# Designing a minibinder for the CBM3 domain of endoglucanase A

The binder covers a stretch of strands and flanking loops on the CBM3 domain of *Paenibacillus lautus* endoglucanase A, where exposed tryptophans lie among charged and polar side chains.

Target sequence: NSDLVVQYKDGDRNNATDNQIKPHFNIQNKGTSPVDLSSLTLRYYFTKDSSAAMNGWIDWAKLGGSNIQISFGNHNGADSDTYAELGFSSGAGSIAEGGQSGEIQLRMSKADWSNFNEANDYSFDGAKTAYIDWDRVTLYQDGQLVWGIEP

Starting binder: QLKKLIKFLEKKFKKLMKKFGLDDDESKKKYKKVVKDLRKAANGSIQQLMQQVNEAQSQLYQLMPLDDDFQDALDEIYQEFRKEAKKEQ

This is the structural model for those sequences.
């Protein structure tokens, strides 16, 4: 059994209502065996409140940004109508026991450049100015929820 | 005109690079490529330029990826660009 934790930091510290959402993540492996990153997916839940398409970037990742894939899906839950999902290719490798993924710096925007209101985003917490365990970002291993609380 | 927007960005990015002491050869090379790509996008549409600015942000974050002050300053330039771009529409 893996004992995985997601830490989160708000990467857009001065503007919860501009046209960008910048959540930053770190995945810790507190278990007793390595975890292949390709077995993991991570979800961040937010309110898009529009039909505009989403764009996303990994601005930087210790794992290498090219090893991380971004997709978006519809959702109907508390303070969320959309999720961003991060997947990992085999090139991302594994997280050793007691280790961590390192920073993953996601940035996303609507294709029409309209603003967000992050106050209505399930996974947002502007008070997290350092990486802190956050159960409103969810993590799945082989499709099974292993960290966090879905909205 | 889109050339005014490019001159605006070049001025702001140059001040950013100076403020954070990014004068090494690797930083200068990345800056030059970013500016070149922005100039090419400015020959197209405002939408093409705005898309290229998002790519420029990603490339420039990589100069100091763990420095919050640098990222905040770059984000301010991006928001100032949005304001200038709205004036050109």
């Amino acid at each position: 059994n893996s004992d995985l934790v997601v830490q989160y930091k708000d990467g857009d510290r001065n503007n919860a209502t501009d046209n960008q959402i910048k959540p930053h993540f770190n995945i810790q492996n507190k278990g007793t065996s390595p975890v292949d990153l390709s077995s993991l997916t991570l979800r961040y839940y937010f309110t898009k409140d529009s039909s505009a398409a989403m764009n996303g970037w990994i601005d930087w990742a210790k794992l290498g940004g090219s090893n991380i894939q971004i997709s978006f899906g519809n959702h109907n839950g508390a303070d969320s109508d959309t999720y961003a999902e991060l997947g990992f290719s085999s090139g991302a490798g594994s997280i050793a026991e007691g280790g961590q993924s390192g920073e993953i710096q996601l940035r996303m925007s609507k294709a029409d450049w309209s603003n967000f209101n992050e106050a209505n985003d399930y996974s947002f917490d502007g008070a997290k100015t350092a990486y802190i365990d956050w159960d409103r970002v969810t993590l799945y291993q082989d499709g099974q929820l292993v960290w966090g609380i879905e909205p | 005109q889109l050339k005014k927007l490019i001159k605006f960005l070049e001025k702001k990015f140059k001040k950013l690079m100076k403020k954070f002491g990014l004068d090494d050869d690797e930083s200068k090379k990345k800056y030059k490529k970013v500016v070149k790509d922005l100039r090419k996008a400015a020959n197209g549409s405002i939408q093409q330029l705005m898309q290229q600015v998002n790519e420029a942000q990603s490339q420039l974050y990589q100069l100091m990826p763990l420095d919050d002050d640098f990222q905040d300053a770059l984000d301010e330039i991006y928001q100032e660009f949005r304001k200038e771009a709205k004036k050109e529409q």

Helix 3 of this 89-residue minibinder crosses target W113, W57, R107 and D59. The following loop rests on target W60, and helix 4 meets target R13, N19 and K22. Every structure and binding outcome here is computed rather than measured. Each mutant carries substitutions in the binder and is compared with the parent, the best design so far.

## Helices 3 and 4

What does M50L/D72F do, with one substitution in each helix?

Result: The mutant ranks about level with the parent, which stays. Leucine lies against target W113 as methionine does. F72 trades a salt bridge with target R13 for packing, and binder D68 also loses its bridge to that arginine, suggesting these charge pairs are replaceable.

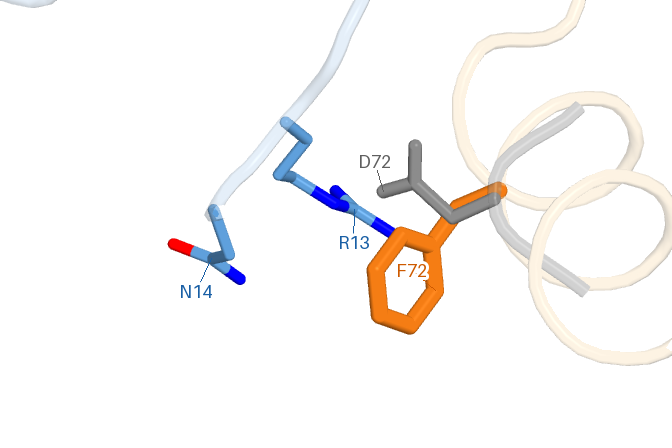
D72F beside target R13 and N14, with the old side chain gray, the new one orange and target residues blue. These views use one predicted model apiece and draw its polar contacts as dashes; some don't hold up in repeat predictions, and the text doesn't count them.

How does N54I/Q71H/Y78S fare?

Result: Predicted binding is essentially unchanged, and the parent is kept. I54 gives up hydrogen bonds to target R107 but adds packing on target W113, which may compensate. On helix 4, H71 loses the bond to target Q105, and the small S78 sheds nearly all of tyrosine's contacts.

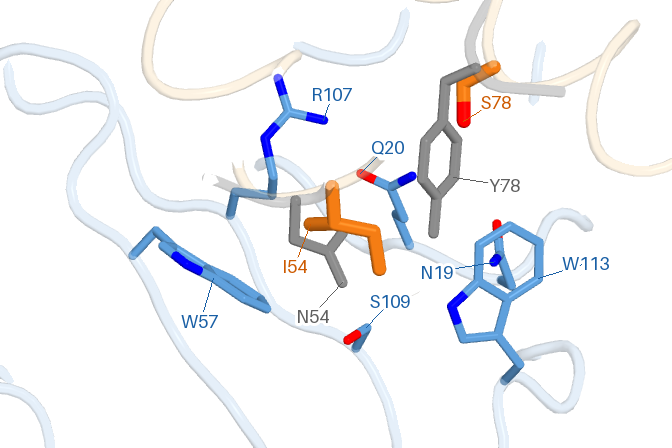
N54I and Y78S with target N19, Q20, W57, R107 and W113.

What follows from Q57V/Q71Y/D75Q?

Result: The modelled interface deteriorates sharply, so the parent stays. V57 cannot hydrogen-bond to target R107, position 71 switches its bond from target Q105 to D59, and Q75 loses the salt bridge to target K22. Binder Y61 and P65 also lose their bonds to target K22 and Q105, so the cost may be spread across this polar network.

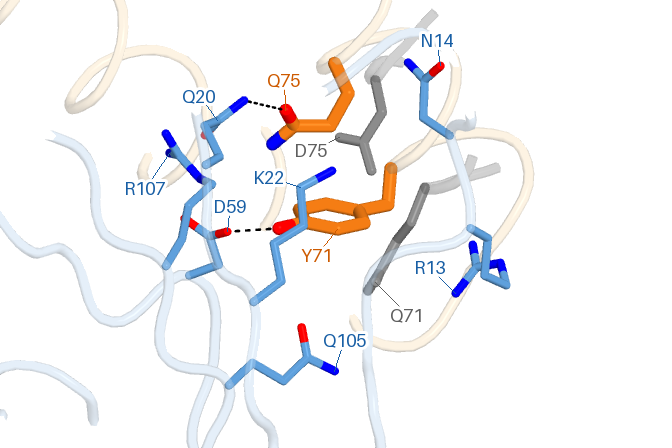
D75Q and Q71Y with target Q20, K22, D59 and Q105.

What about Y78T/Q79R, both on helix 4?

Result: The ranking hardly moves, and neither substitution is kept. T78 loses tyrosine's contacts with target N19, Q20 and W113, while R79 forms salt bridges with target D12 and D18. Gain and loss may cancel.

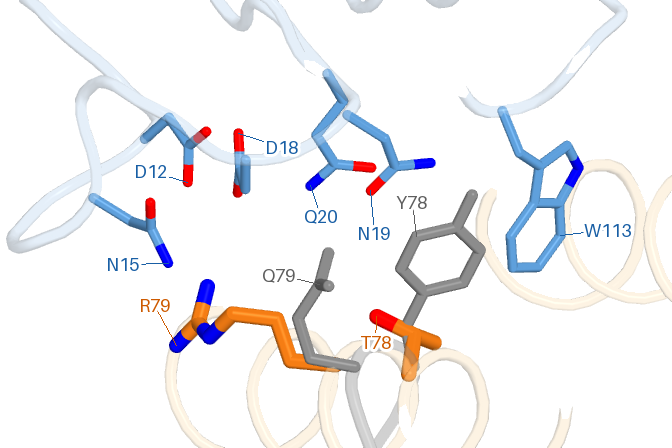
Q79R and Y78T with target D12, D18, N19, Q20 and W113.

How does M50F/Q51M/R82H compare?

Result: It ranks higher and becomes the parent. Where Q51 only grazes target W113, M51 packs against target N55, W57 and W113. F50 and H82 both lie against that last tryptophan, although arginine's hydrogen bonds are gone. Covering exposed rings with nonpolar surface plausibly helps, but no single substitution can be credited.

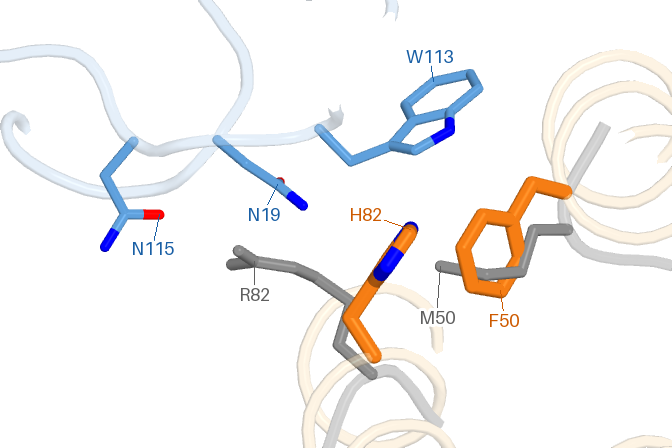
R82H and M50F with target N19, W113 and N115.

What is the effect of Q47N/N54Q/E84K?

Result: The mutant is predicted to diminish binding slightly and is dropped. N47 gains contact with target W113, but Q54 and binder M51 lose theirs. The longer amide at 54 also moves its side-chain bond from target R107 to S109, perhaps reflecting a poorer fit. K84 makes no lasting contact.

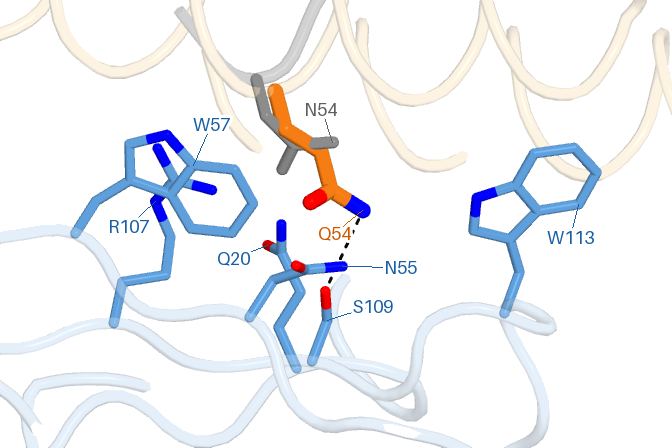
N54Q with target W57, R107, S109 and W113.

## The connecting loop and its flanking helices

What happens with L2N/G44A/L66E?

Result: The modelled interface is about as good as before, and the parent stays. Positions 2 and 44 do not engage the target. In the loop, E66 still rests on target W60 but brings its negative charge near target E103, an apparently tolerable pairing.

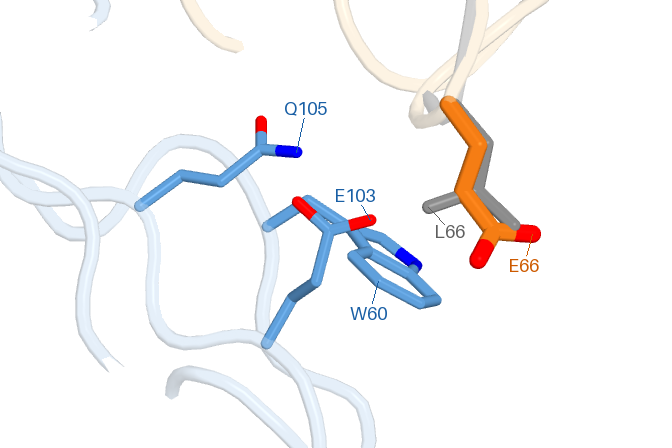
L66E with target W60, E103 and Q105.

Where does F50Q/L66R/H82Y rank?

Result: It ranks far lower and is discarded. Q50 hydrogen-bonds to target W113 and the K110 backbone, R66 trades packing on target W60 for a salt bridge with target E103, and Y82 adds contact with target N19. Binder M51 and N54 lose touch with target W113. The new polar contacts may not repay the lost packing and the cost of shedding water.

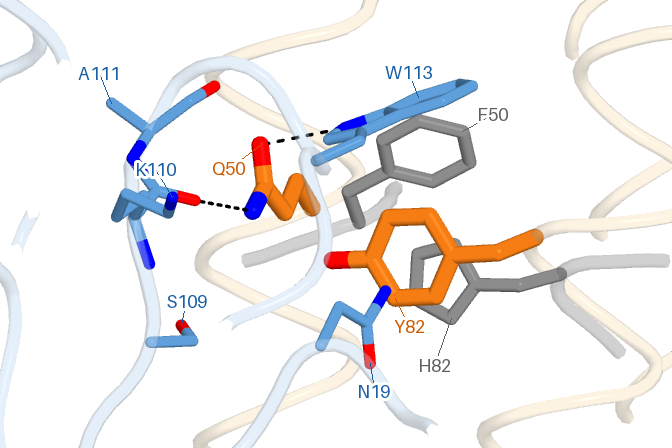
F50Q and H82Y with target N19, K110, A111 and W113.

What comes of F50W/E55I/Q57A, all on helix 3?

Result: Predicted binding holds roughly steady, and the parent remains. The larger W50 reaches target N19 as well as W113, while I55 and A57 forfeit hydrogen bonds to target W57 and R107. Either those bonds matter little or the added packing offsets them.

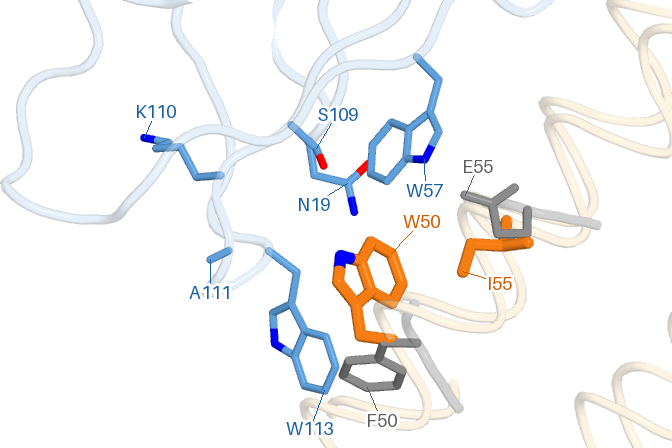
F50W and E55I with target N19, W57 and W113.

How does the complex respond to Q57E/L66Y/Q79H?

Result: The set is predicted to destabilize the complex greatly and is not kept. E57 forms a salt bridge with target R107, Y66 hydrogen-bonds to target W60, and H79 bonds to target D18 instead of N19. Binder D68 and D69 lose salt bridges, but those losses also occur in milder outcomes, so the contacts do not explain the size of the drop.

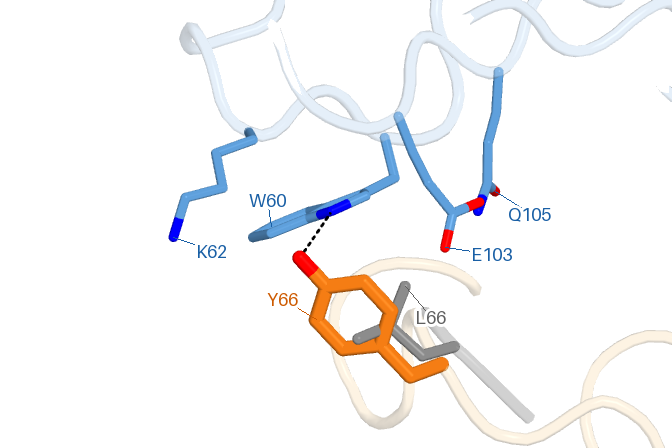
L66Y with target W60, K62, E103 and Q105.

## The middle of helix 3 and accompanying sites

What does L2N/S58T/L66E change?

Result: The modelled interface improves, making this the new parent. T58 keeps serine's hydrogen bond to target D59, packs against that residue and adds a bond to target R107. N2 stays off the interface, and E66 again rests on target W60. Since L2N/L66E is neutral alongside G44A, threonine is the likeliest contributor, though it is not tested alone.

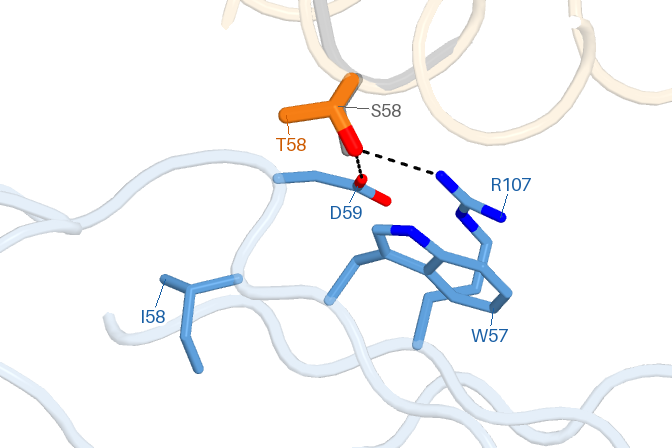
S58T with target W57, D59 and R107.

And Q57M/T58S, which returns serine to position 58?

Result: This pair is predicted to boost binding and is carried forward. M57 only brushes target R107, losing glutamine's hydrogen bond, and S58 retains just the bond to target D59. Binder D75 gains a bond to target Q20, but the contacts offer no clear explanation for the improvement.

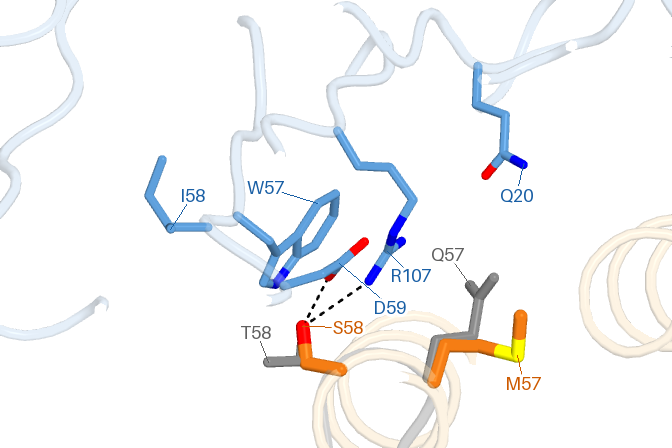
T58S and Q57M with target Q20, D59 and R107.

How do the larger rings of S58Y/Y78W fare?

Result: The mutant ranks far lower, leaving the parent in place. W78 gains contacts with target N19 and W113, but Y58 loses the hydrogen bond to target D59. Binder Q47 and M51 lose contacts with target W113, and binder N54 its backbone bond to target R107. The added bulk may shift helix 3.

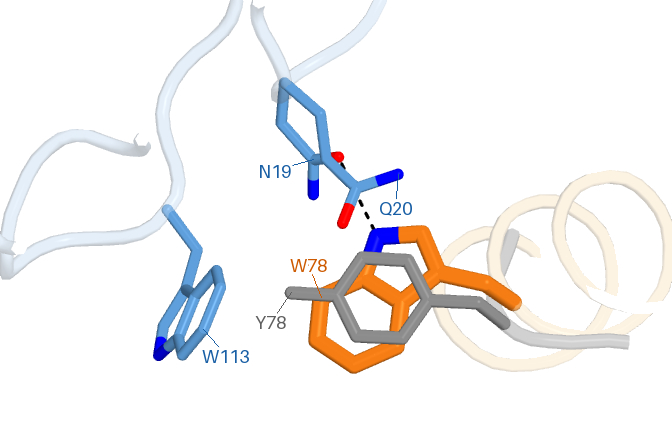
Y78W with target N19, Q20 and W113.

What does Q1S/D23T/N54Q do?

Result: The modelled interface deteriorates greatly, and the parent stays. Positions 1 and 23 lie in loops without steady target contact. Q54 keeps the bonds to target R107 but again loses packing on target W113, which both asparagine and isoleucine can provide. Glutamine may fit poorly here, though the distant substitutions could also contribute.

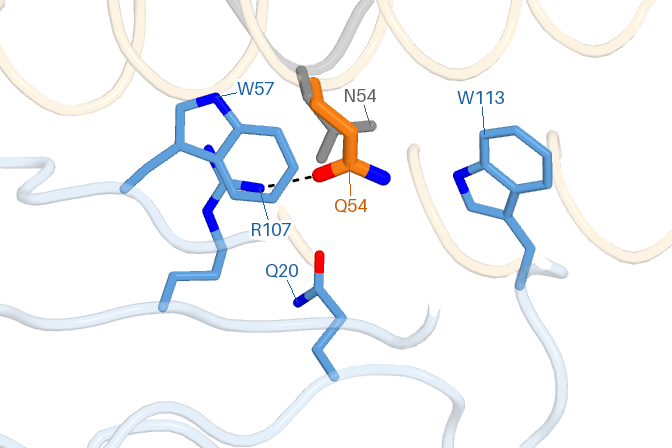
N54Q with target Q20, W57, R107 and W113.

## The whole interface

The best design is the Q57M/T58S mutant. It differs from the start by L2N/M50F/Q51M/Q57M/L66E/R82H, ranks far higher, and has a confidently predicted interface.

Final binder: QNKKLIKFLEKKFKKLMKKFGLDDDESKKKYKKVVKDLRKAANGSIQQLFMQVNEAMSQLYQLMPEDDDFQDALDEIYQEFHKEAKKEQ

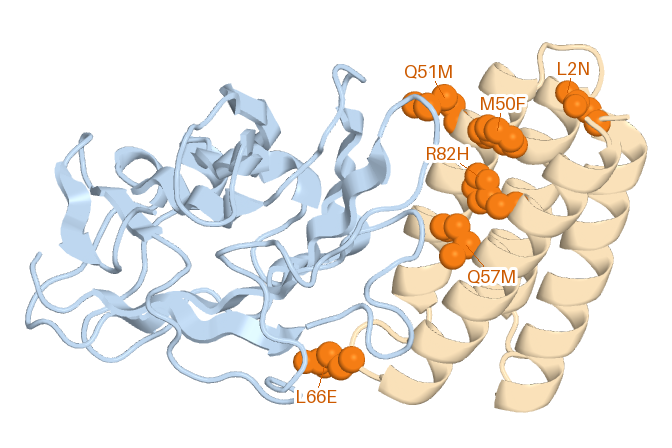
The final complex, with the target pale blue, the binder pale orange and side chains that differ from the start as orange spheres.

The predictions favor covering the target's tryptophans: an aromatic ring at binder position 50, methionine at 51 and histidine at 82 around target W113, with binder P65 and E66 against target W60. Asparagine suits position 54, touching target W57 and W113 while bonding to target R107. Position 58 favors a small hydroxyl side chain facing target D59, and 57 accepts methionine. The best designs also keep binder Y61 and an acidic D75 on target K22, and binder Q71 on target Q105.

The predictions argue against glutamine at 54, bulky rings at 58 and 78 together, and a polar 50 combined with arginine at 66, although each is seen only within a set of substitutions. An added salt bridge or hydrogen bond is no assurance of better predicted binding on this surface.